# Covering a greasy patch ringed with acid: a binder for acyl carrier protein

The target is acyl carrier protein from *Paenibacillus*, a small protein that carries growing fatty acyl chains during their synthesis. The binder is a minibinder that meets it with two helices. Every structure and every outcome here is computed, and nothing has been measured at the bench.

Target sequence: MMTKSEIKSLIEGILDGVLEQNNQQYDLDQELGQLGLDSMKSVALVIDLEEQFDIIFEDEELLVENFSSLQKIIEIVECKLTGAK

Starting binder sequence: SEEEEEEEEIEEKIAFFRFLLKKAKKIIRKMKENGATELAFRRLQKYLLWMQIVKEQLEKKGVSLSEEGISDFADVVIFFREVAKKIIEEAQ

Predicted complex (target, then binder):
Amino acid sequence: MMTKSEIKSLIEGILDGVLEQNNQQYDLDQELGQLGLDSMKSVALVIDLEEQFDIIFEDEELLVENFSSLQKIIEIVECKLTGAK
Amino acid sequence: SEEEEEEEEIEEKIAFFRFLLKKAKKIIRKMKENGATELAFRRLQKYLLWMQIVKEQLEKKGVSLSEEGISDFADVVIFFREVAKKIIEEAQ
Repeated sequence: MMTKSEIKSLIEGILDGVLEQNNQQYDLDQELGQLGLDSMKSVALVIDLEEQFDIIFEDEELLVENFSSLQKIIEIVECKLTGAK
Repeated sequence: SEEEEEEEEIEEKIAFFRFLLKKAKKIIRKMKENGATELAFRRLQKYLLWMQIVKEQLEKKGVSLSEEGISDFADVVIFFREVAKKIIEEAQ
């Protein structure tokens, strides 16, 4: 069972890879678009999240707002983990 | 220039195709080791669809993927069809 802290840390690592950063600290509310998260990188982010957490996002869940900040990503990943059973 | 921008878009699409292929091959490896799950199958299907779309976009611009990329993509498609066939057979 994963804690929220473990989920956050894994997501931060994924964001570092997608945004080509190294141990970047992300404020929970920081707009990731301002850090270079464009459409192509957003798809890469989705794919990396699916791989890391063994989940799949439905088309209806692929909304810009769901992946726009670290807090939003944590929320949707937690939602998928509790509902994906 | 417009020509430089188009070359950058093509390189981005090629890079994205390679990224998808890498992820698809990893899913296949895990399926071979641990058995196919519904989630893994659905992820593989989704990534194959995206790879086909990108491949078609590149072909419309006259751009071919490398021989290795084409061969690997074909292998993924063949494996996907084999898994889909087994799922259908086991549901009977």

The site poses a mixed problem. Target residues Met40, Val43, Ala44, Ile47 and Ile56 offer nonpolar surface, while Asp48, Glu50, Glu51, Asp54, Glu58 and Asp59 surround it with negative charge. A binder has to cover the first group and answer the second, often with neighboring side chains.

In the starting design, helix 1 sets Phe16 and Phe19 against the nonpolar patch and Lys23 and Lys26 against the acids. Helix 2 brings Leu39, Arg42, Arg43, Lys46, Tyr47 and Trp50.

## 1. Phe16 to Leu, Leu20 to Phe, Lys23 to Arg, Leu39 to Ala

On helix 1, Phe16 packs against target Met40 and Val43, Leu20 only grazes Ile47, and Lys23 packs on Ile47 and Glu51 while pairing its charge with Asp48 and Glu51. On helix 2, Leu39 covers target Ile56.

Binding of the target by this binder after the four swaps is predicted to deteriorate sharply, so the starting design stays the running best. The model gives no placement trustworthy enough to read new contacts from. Ala39 is probably too small to cover Ile56 as Leu does, but the swaps came together and none can be singled out.

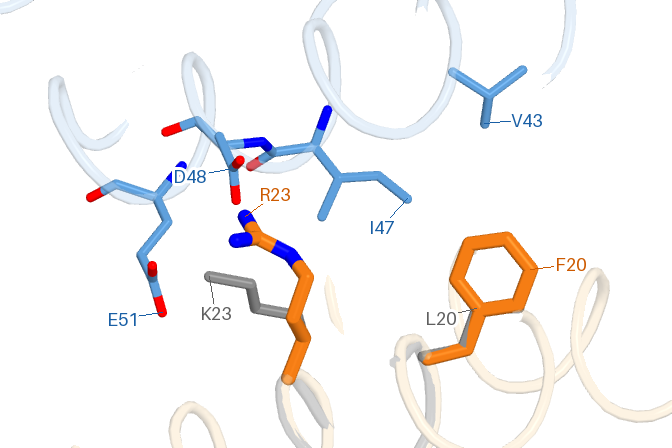
Lys23 to Arg and Leu20 to Phe, with the variant laid onto the earlier design's pose (old side chains gray, new ones orange), near target Val43, Ile47, Asp48 and Glu51 in blue. Only one of the repeated predictions is pictured each time, with dashes for its possible hydrogen bonds; the text goes by what most predictions agree on, which may be fewer bonds.

## 2. Tyr47 to Val

Tyr47, on helix 2, packs against target Ile47 and hydrogen-bonds to Glu50.

Comment attached to Tyr47 to Val: it seems to help binding, as far as the prediction goes. This design becomes the running best, and Val47 is carried forward. Val47 still packs on target Ile47 but gives up the bond to Glu50. Nearby, Phe16 gains Ala44 and Lys46 gains packing on Glu50, while Arg43 loses Ile56 and Trp50 loses Ile47. A likely reason is that a compact, wholly nonpolar side chain suits Ile47 better than one carrying a hydroxyl.

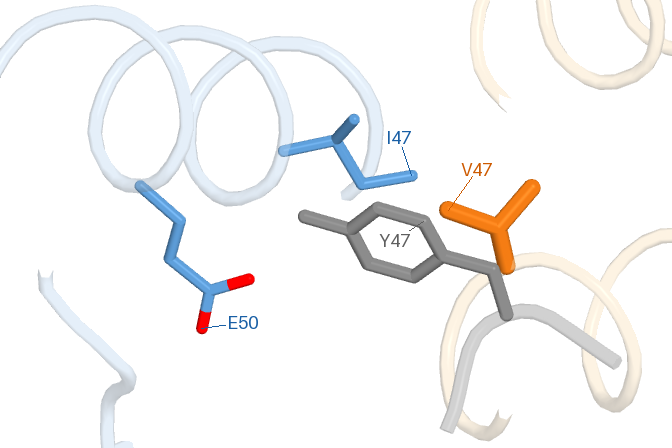
Tyr47 to Val, beside target Ile47 and Glu50.

## 3. Phe16 to Tyr, Phe19 to Met, Val47 to Gly

Phe16 now covers target Met40, Val43 and Ala44. Phe19 packs on Ala44, Ile47 and Asp48, and Val47 on Ile47.

Let's talk about these three swaps: together they hurt predicted binding to the target, and badly. The running best is unchanged. Tyr16 keeps Met40 and Val43, Met19 keeps only Ala44, and Gly47 has no lasting contact. Lys23 loses Glu51; Lys30 picks up that charge pair, and Arg43 finds a new one with Asp54. Lost nonpolar cover over Ile47 is a plausible cause, since glycine has no side chain to supply it, though the three effects can't be separated.

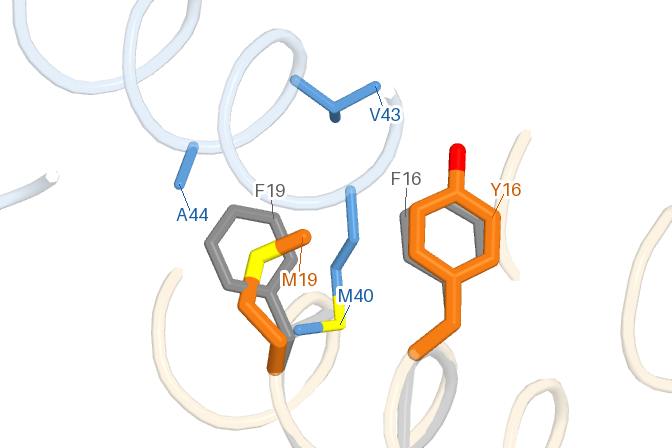
Phe19 to Met and Phe16 to Tyr, with the old binder laid onto the new pose, near target Met40, Val43 and Ala44.

## 4. Lys46 to Ile

Lys46 sits on helix 2, where it packs on target Glu50 and Ile56, forms a salt bridge with Glu50 and hydrogen-bonds to the backbone of Phe57.

The verdict on Lys46 to Ile is greatly reduced binding, by prediction. The running best keeps Lys46. No reliable pose comes out for Ile46. Because this swap stands alone, the loss belongs to it, and the likely reason is that isoleucine can neither pair with Glu50 nor hydrogen-bond through its side chain.

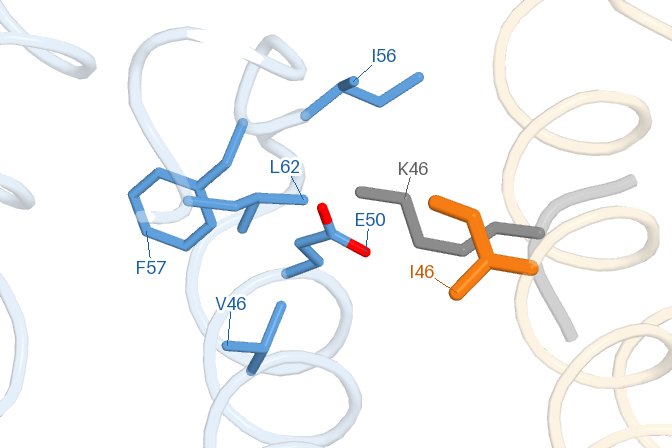
Lys46 to Ile, near target Val46, Glu50, Ile56, Phe57 and Leu62.

## 5. Lys23 to Gln, Leu39 to Phe, Arg42 to Leu, Lys46 to Val

Lys23 pairs with target Asp48 and Glu51, and Lys46 with Glu50. Arg42 packs on Ile56 and forms a salt bridge with Glu58. Leu39 packs on Asp54, Ile55 and Ile56.

Binding of the target by this binder after these swaps is predicted to deteriorate heavily, and the running best stands. The model can't settle the complex. Three positive side chains disappear from an acidic site, which probably matters, although the share due to each swap is unknown.

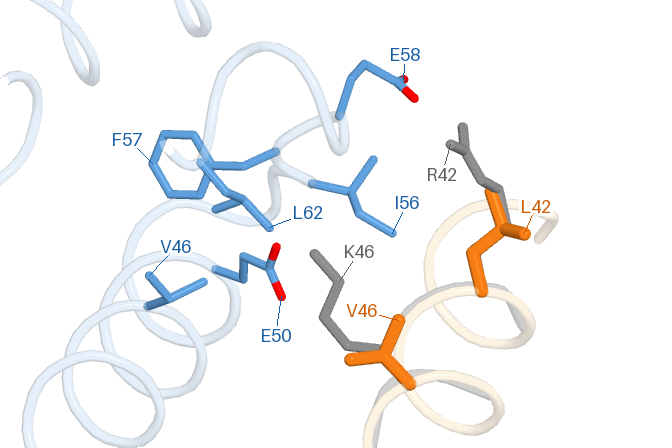
Lys46 to Val and Arg42 to Leu, with the variant laid onto the earlier design's pose, near target Val46, Glu50, Ile56, Phe57, Glu58 and Leu62.

## 6. Phe16 to Met, Leu20 to His, Lys23 to Ile

Phe16 packs on target Met40, Val43 and Ala44; Leu20 makes marginal contact with Ile47; Lys23 packs on Ile47 and Glu51 and pairs with Asp48 and Glu51.

Comment attached to this trio: it seems to hurt binding severely in the computed ranking. The running best carries on unaltered. Again there is no dependable pose. Ile23 could still meet Ile47 but can't answer the two acids, a probable part of the loss.

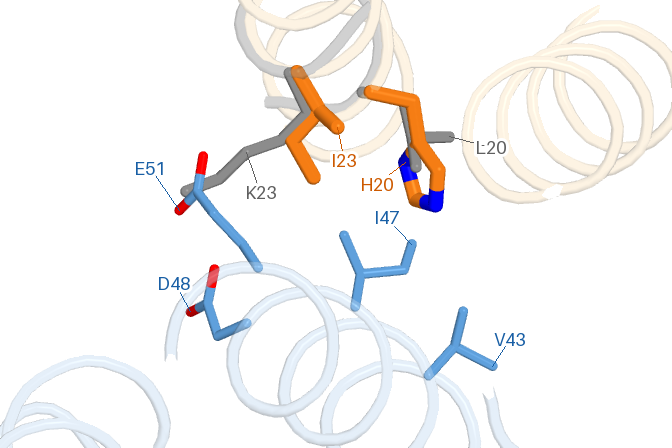
Lys23 to Ile and Leu20 to His, with the variant laid onto the earlier design's pose, near target Val43, Ile47, Asp48 and Glu51.

## 7. Phe19 to Trp, Arg43 to Gln, Leu49 to Arg

Phe19 packs on target Ala44, Ile47 and Asp48. Arg43 lies against Glu50 and Glu51. Leu49, on helix 2, has no steady partner.

Let's talk about this set: it helps predicted binding to the target. All three swaps are carried forward in a new running best. Trp19 keeps the contacts of Phe19, Gln43 hydrogen-bonds to the backbone of Glu50 and Ile55, and Arg49 forms a salt bridge with Asp59. Phe16 loses Ala44, and Lys23 loses its packing on Glu51. The new charge pair at Asp59 may contribute, but no variant isolates it.

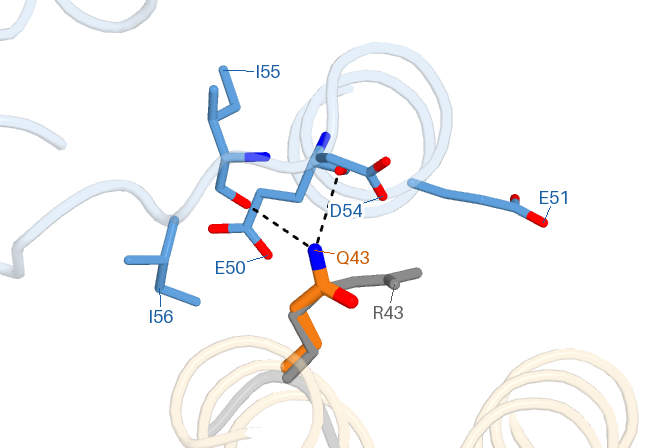
Arg43 to Gln, near target Glu50, Glu51, Asp54, Ile55 and Ile56.

## 8. Phe16 to Ala, Leu20 to Trp, Lys26 to Ile, Arg42 to Met

Phe16 packs on target Met40 and Val43, and Leu20 brushes Ile47. Lys26 packs on and pairs with Glu51, while Arg42 packs on Ile56 and pairs with Glu58.

The verdict on this foursome is far weaker binding in the model, and the running best remains. Its contacts can't be read with confidence. Alanine at 16 is likely too small to cover Met40 and Val43, though the other swaps may matter as much.

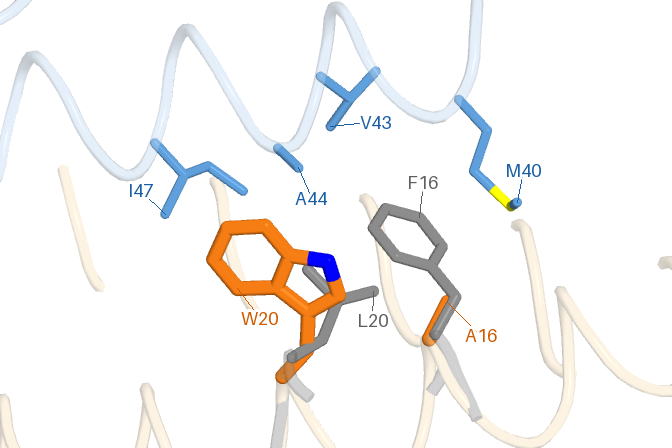
Leu20 to Trp and Phe16 to Ala, with the variant laid onto the earlier design's pose, near target Met40, Val43, Ala44 and Ile47.

## 9. Glu12 to Arg, Val47 to Arg, Trp50 to Tyr

Glu12, on helix 1, lightly touches target Met40. Val47 packs on Ile47, and Trp50 on Val43.

Binding of the target by this binder after these swaps is predicted to deteriorate, plainly but not drastically. None is kept. Arg12 touches Met40 as lightly as before. Arg47 packs on Ile47, hydrogen-bonds to its backbone and pairs with Glu50; Tyr50 packs on Val43 and Ile47, and Phe16 regains Ala44. The contacts grow while the ranking falls, so they don't explain the result.

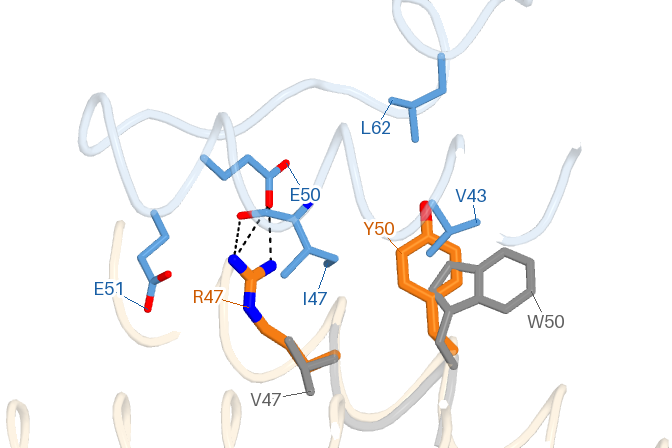
Val47 to Arg and Trp50 to Tyr, near target Val43, Ile47, Glu50, Glu51 and Leu62.

## 10. Val47 to Arg

Here the swap at 47 stands alone, against a Val47 that packs on target Ile47.

Comment attached to Val47 to Arg: it seems to hurt binding, again by prediction. The running best retains Val47. Arg47 still packs on Ile47 and adds a salt bridge with Glu50, and Lys23 regains packing on Glu51. Placing a charged side chain against nonpolar Ile47 may cost more than the salt bridge returns.

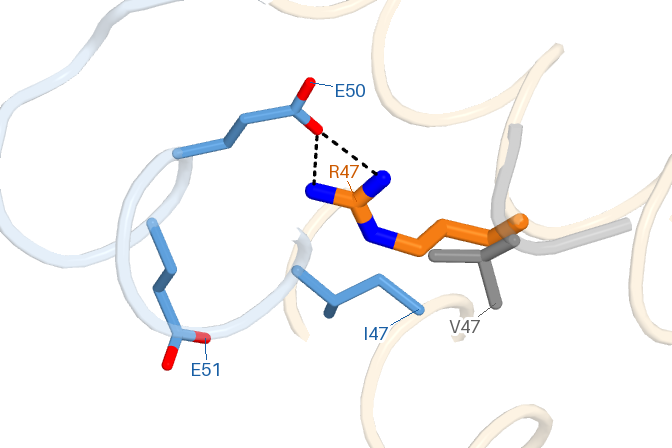
Val47 to Arg, near target Ile47, Glu50 and Glu51.

## 11. Lys46 to Ile

This is the swap of design 4, now tried in the improved background. Lys46 has the same partners: target Glu50, Ile56 and the backbone of Phe57.

Let's talk about Lys46 to Ile: it hurts predicted binding to the target, by a large margin. Lys46 stays. The pose is once more too uncertain to interpret. The earlier inference holds, that a purely nonpolar side chain can't replace the charge facing Glu50.

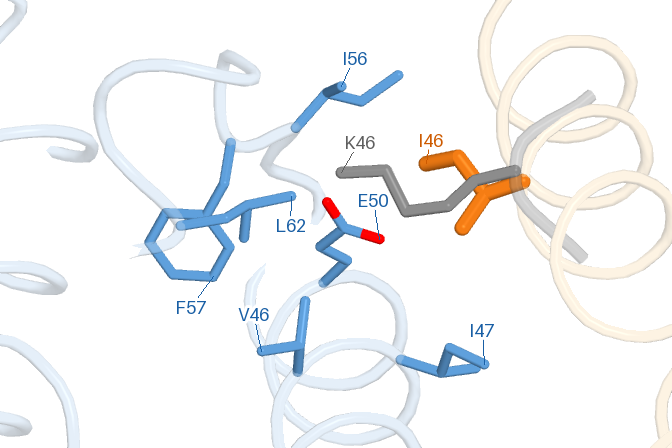
Lys46 to Ile, near target Val46, Ile47, Glu50, Ile56, Phe57 and Leu62.

## 12. Trp19 to Asn, Arg42 to Tyr, Gln43 to Lys

Trp19 packs on target Ala44, Ile47 and Asp48. Arg42 packs on Ile56 and pairs with Glu58, and Gln43 hydrogen-bonds to the backbone of Glu50 and Ile55.

The verdict on these swaps is much reduced binding, as computed, and the running best is untouched. Asn19 has no steady contact, and Tyr42 keeps Ile56 but not Glu58. Lys43 packs on Glu50, bonds to its backbone and pairs with Glu51 and Asp54. Lys23 gains Ala44 but loses its pairing with Glu51; Lys26 loses Glu51 altogether, while Lys30 pairs with it. Small, polar Asn19 probably can't replace the nonpolar cover of Trp, though it isn't tested alone.

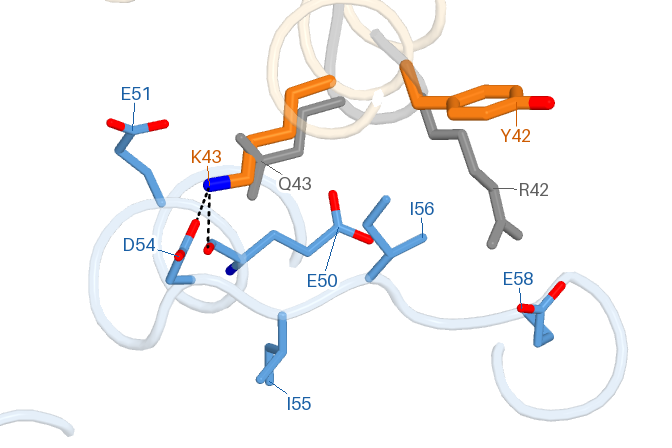
Gln43 to Lys and Arg42 to Tyr, near target Glu50, Glu51, Asp54, Ile55, Ile56 and Glu58.

## 13. Lys30 to Arg, Arg42 to Lys, Gln43 to His

Lys30, on helix 1, skims target Asp54. Arg42 packs on Ile56 and pairs with Glu58; Gln43 bonds to the backbone of Glu50 and Ile55.

Binding of the target by this binder after these swaps is predicted to deteriorate strongly, so none is adopted. Arg30 has no steady contact. Lys42 holds Ile56 but loses Glu58, and His43 packs on Glu50 and Ile56 while bonding only to the backbone of Ile55. Leu39 also loses Ile55. The missing charge pair at Glu58 may contribute, but these modest changes don't fully account for so large a drop.

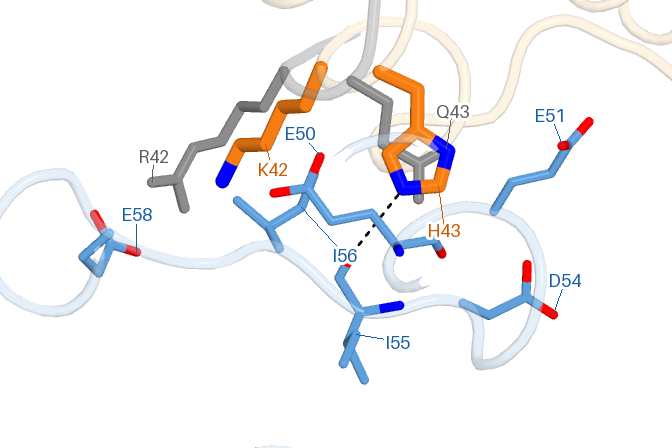
Gln43 to His and Arg42 to Lys, near target Glu50, Glu51, Asp54, Ile55, Ile56 and Glu58.

## 14. Trp50 to Tyr

Trp50, on helix 2, packs against target Val43.

Comment attached to Trp50 to Tyr: it seems not to matter for predicted binding. The running best keeps Trp50 for now. Tyr50 packs on Val43 too, and either aromatic ring appears to serve there.

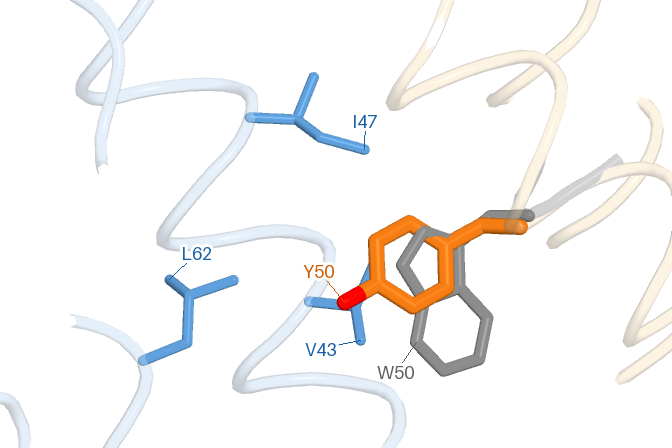
Trp50 to Tyr, near target Val43, Ile47 and Leu62.

## 15. Leu20 to Tyr, Leu39 to Ala, Val47 to Ala, Arg49 to Pro

Leu20 scarcely meets target Ile47, which Val47 covers. Leu39 packs on Asp54, Ile55 and Ile56, and Arg49 pairs with Asp59.

Let's talk about this group: it hurts predicted binding to the target, and severely. The running best holds. No pose is secure enough to describe. Proline tends to disrupt helices, and position 49 lies in one, so it is a reasonable suspect among four.

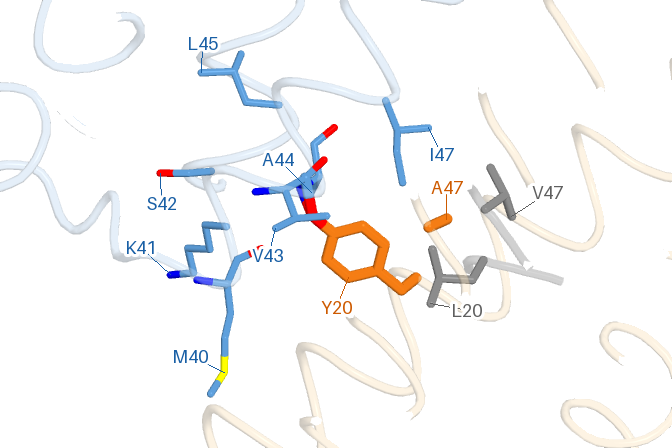
Leu20 to Tyr and Val47 to Ala, near target Met40, Lys41, Ser42, Val43, Ala44, Leu45 and Ile47.

## 16. Glu12 to Arg, Lys13 to Leu, Lys46 to Arg, Trp50 to Tyr

Glu12 lightly touches target Met40, and Lys13 has no steady contact. Lys46 packs on Glu50 and Ile56, pairs with Glu50 and bonds to the backbone of Phe57. Trp50 packs on Val43.

The verdict on this combination is improved binding, by prediction, and all four swaps enter the new running best. Arg12 and Leu13 both pack on Met40. Arg46 loses Ile56 but keeps its other contacts, and Tyr50 keeps Val43. Added cover over nonpolar Met40 may be the source of the gain, though the swaps aren't separated.

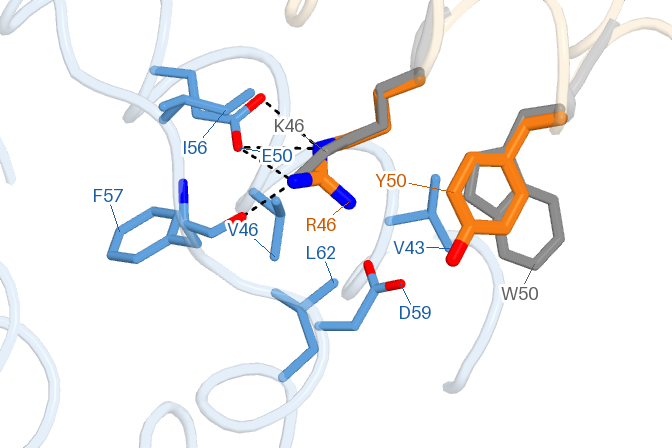
Lys46 to Arg and Trp50 to Tyr, near target Val43, Val46, Glu50, Ile56, Phe57, Asp59 and Leu62.

## The overall best

The last design is the best of the run, predicted to bind far better than the start, with a confidently modelled interface. It combines Glu12 to Arg, Lys13 to Leu, Phe19 to Trp, Arg43 to Gln, Lys46 to Arg, Tyr47 to Val, Leu49 to Arg and Trp50 to Tyr.

Final binder sequence: SEEEEEEEEIERLIAFFRWLLKKAKKIIRKMKENGATELAFRQLQRVLRYMQIVKEQLEKKGVSLSEEGISDFADVVIFFREVAKKIIEEAQ

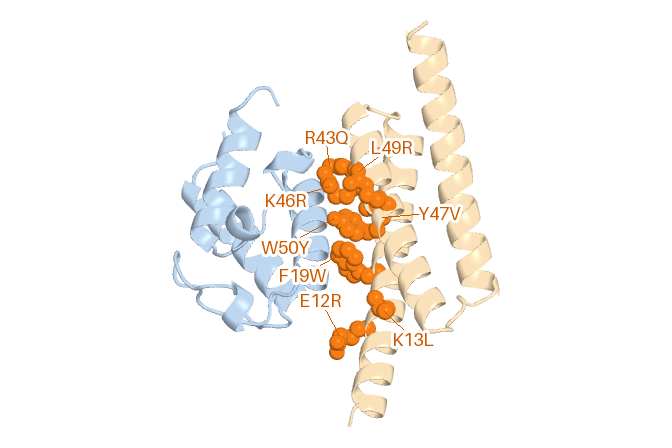
The whole final complex, with the target pale blue, the binder pale orange, and the side chains that differ from the start shown as orange spheres.

## What this target wants from a binder

The predictions favor nonpolar cover along the target's Met40, Val43, Ala44 and Ile47. Binder positions 16 and 19 carry much of it with large aromatics, Phe and Trp; smaller or more polar replacements appear only in losing combinations. Leu13 and Arg12 extend the cover to Met40, with their separate value untested. Position 50 accepts Trp or Tyr equally well.

Position 47 wants a compact nonpolar side chain. Val is favored over Tyr, and Arg loses when tested alone, even with a salt bridge to Glu50. Gly and Ala also fare badly there, but only in company.

Around that patch, the predictions favor positive charge. Position 46 is the clearest case: Ile fails there twice on its own, while Arg is tolerated within a winning set. Lys23, Lys26, Arg42 and Arg49 answer Asp48, Glu51, Glu58 and Asp59, and designs that remove their charges do poorly, always alongside other swaps. Charge alone may not be enough, since designs with Arg23 or Lys42 also fall. Gln43, bonding to the target's backbone, and Leu39, packing near Ile56, look worth keeping on similar, unisolated evidence.

What to avoid, then, is a nonpolar side chain at 46, a charged one at 47 and, more tentatively, proline within helix 2 or shrinking the large residues that cover the patch.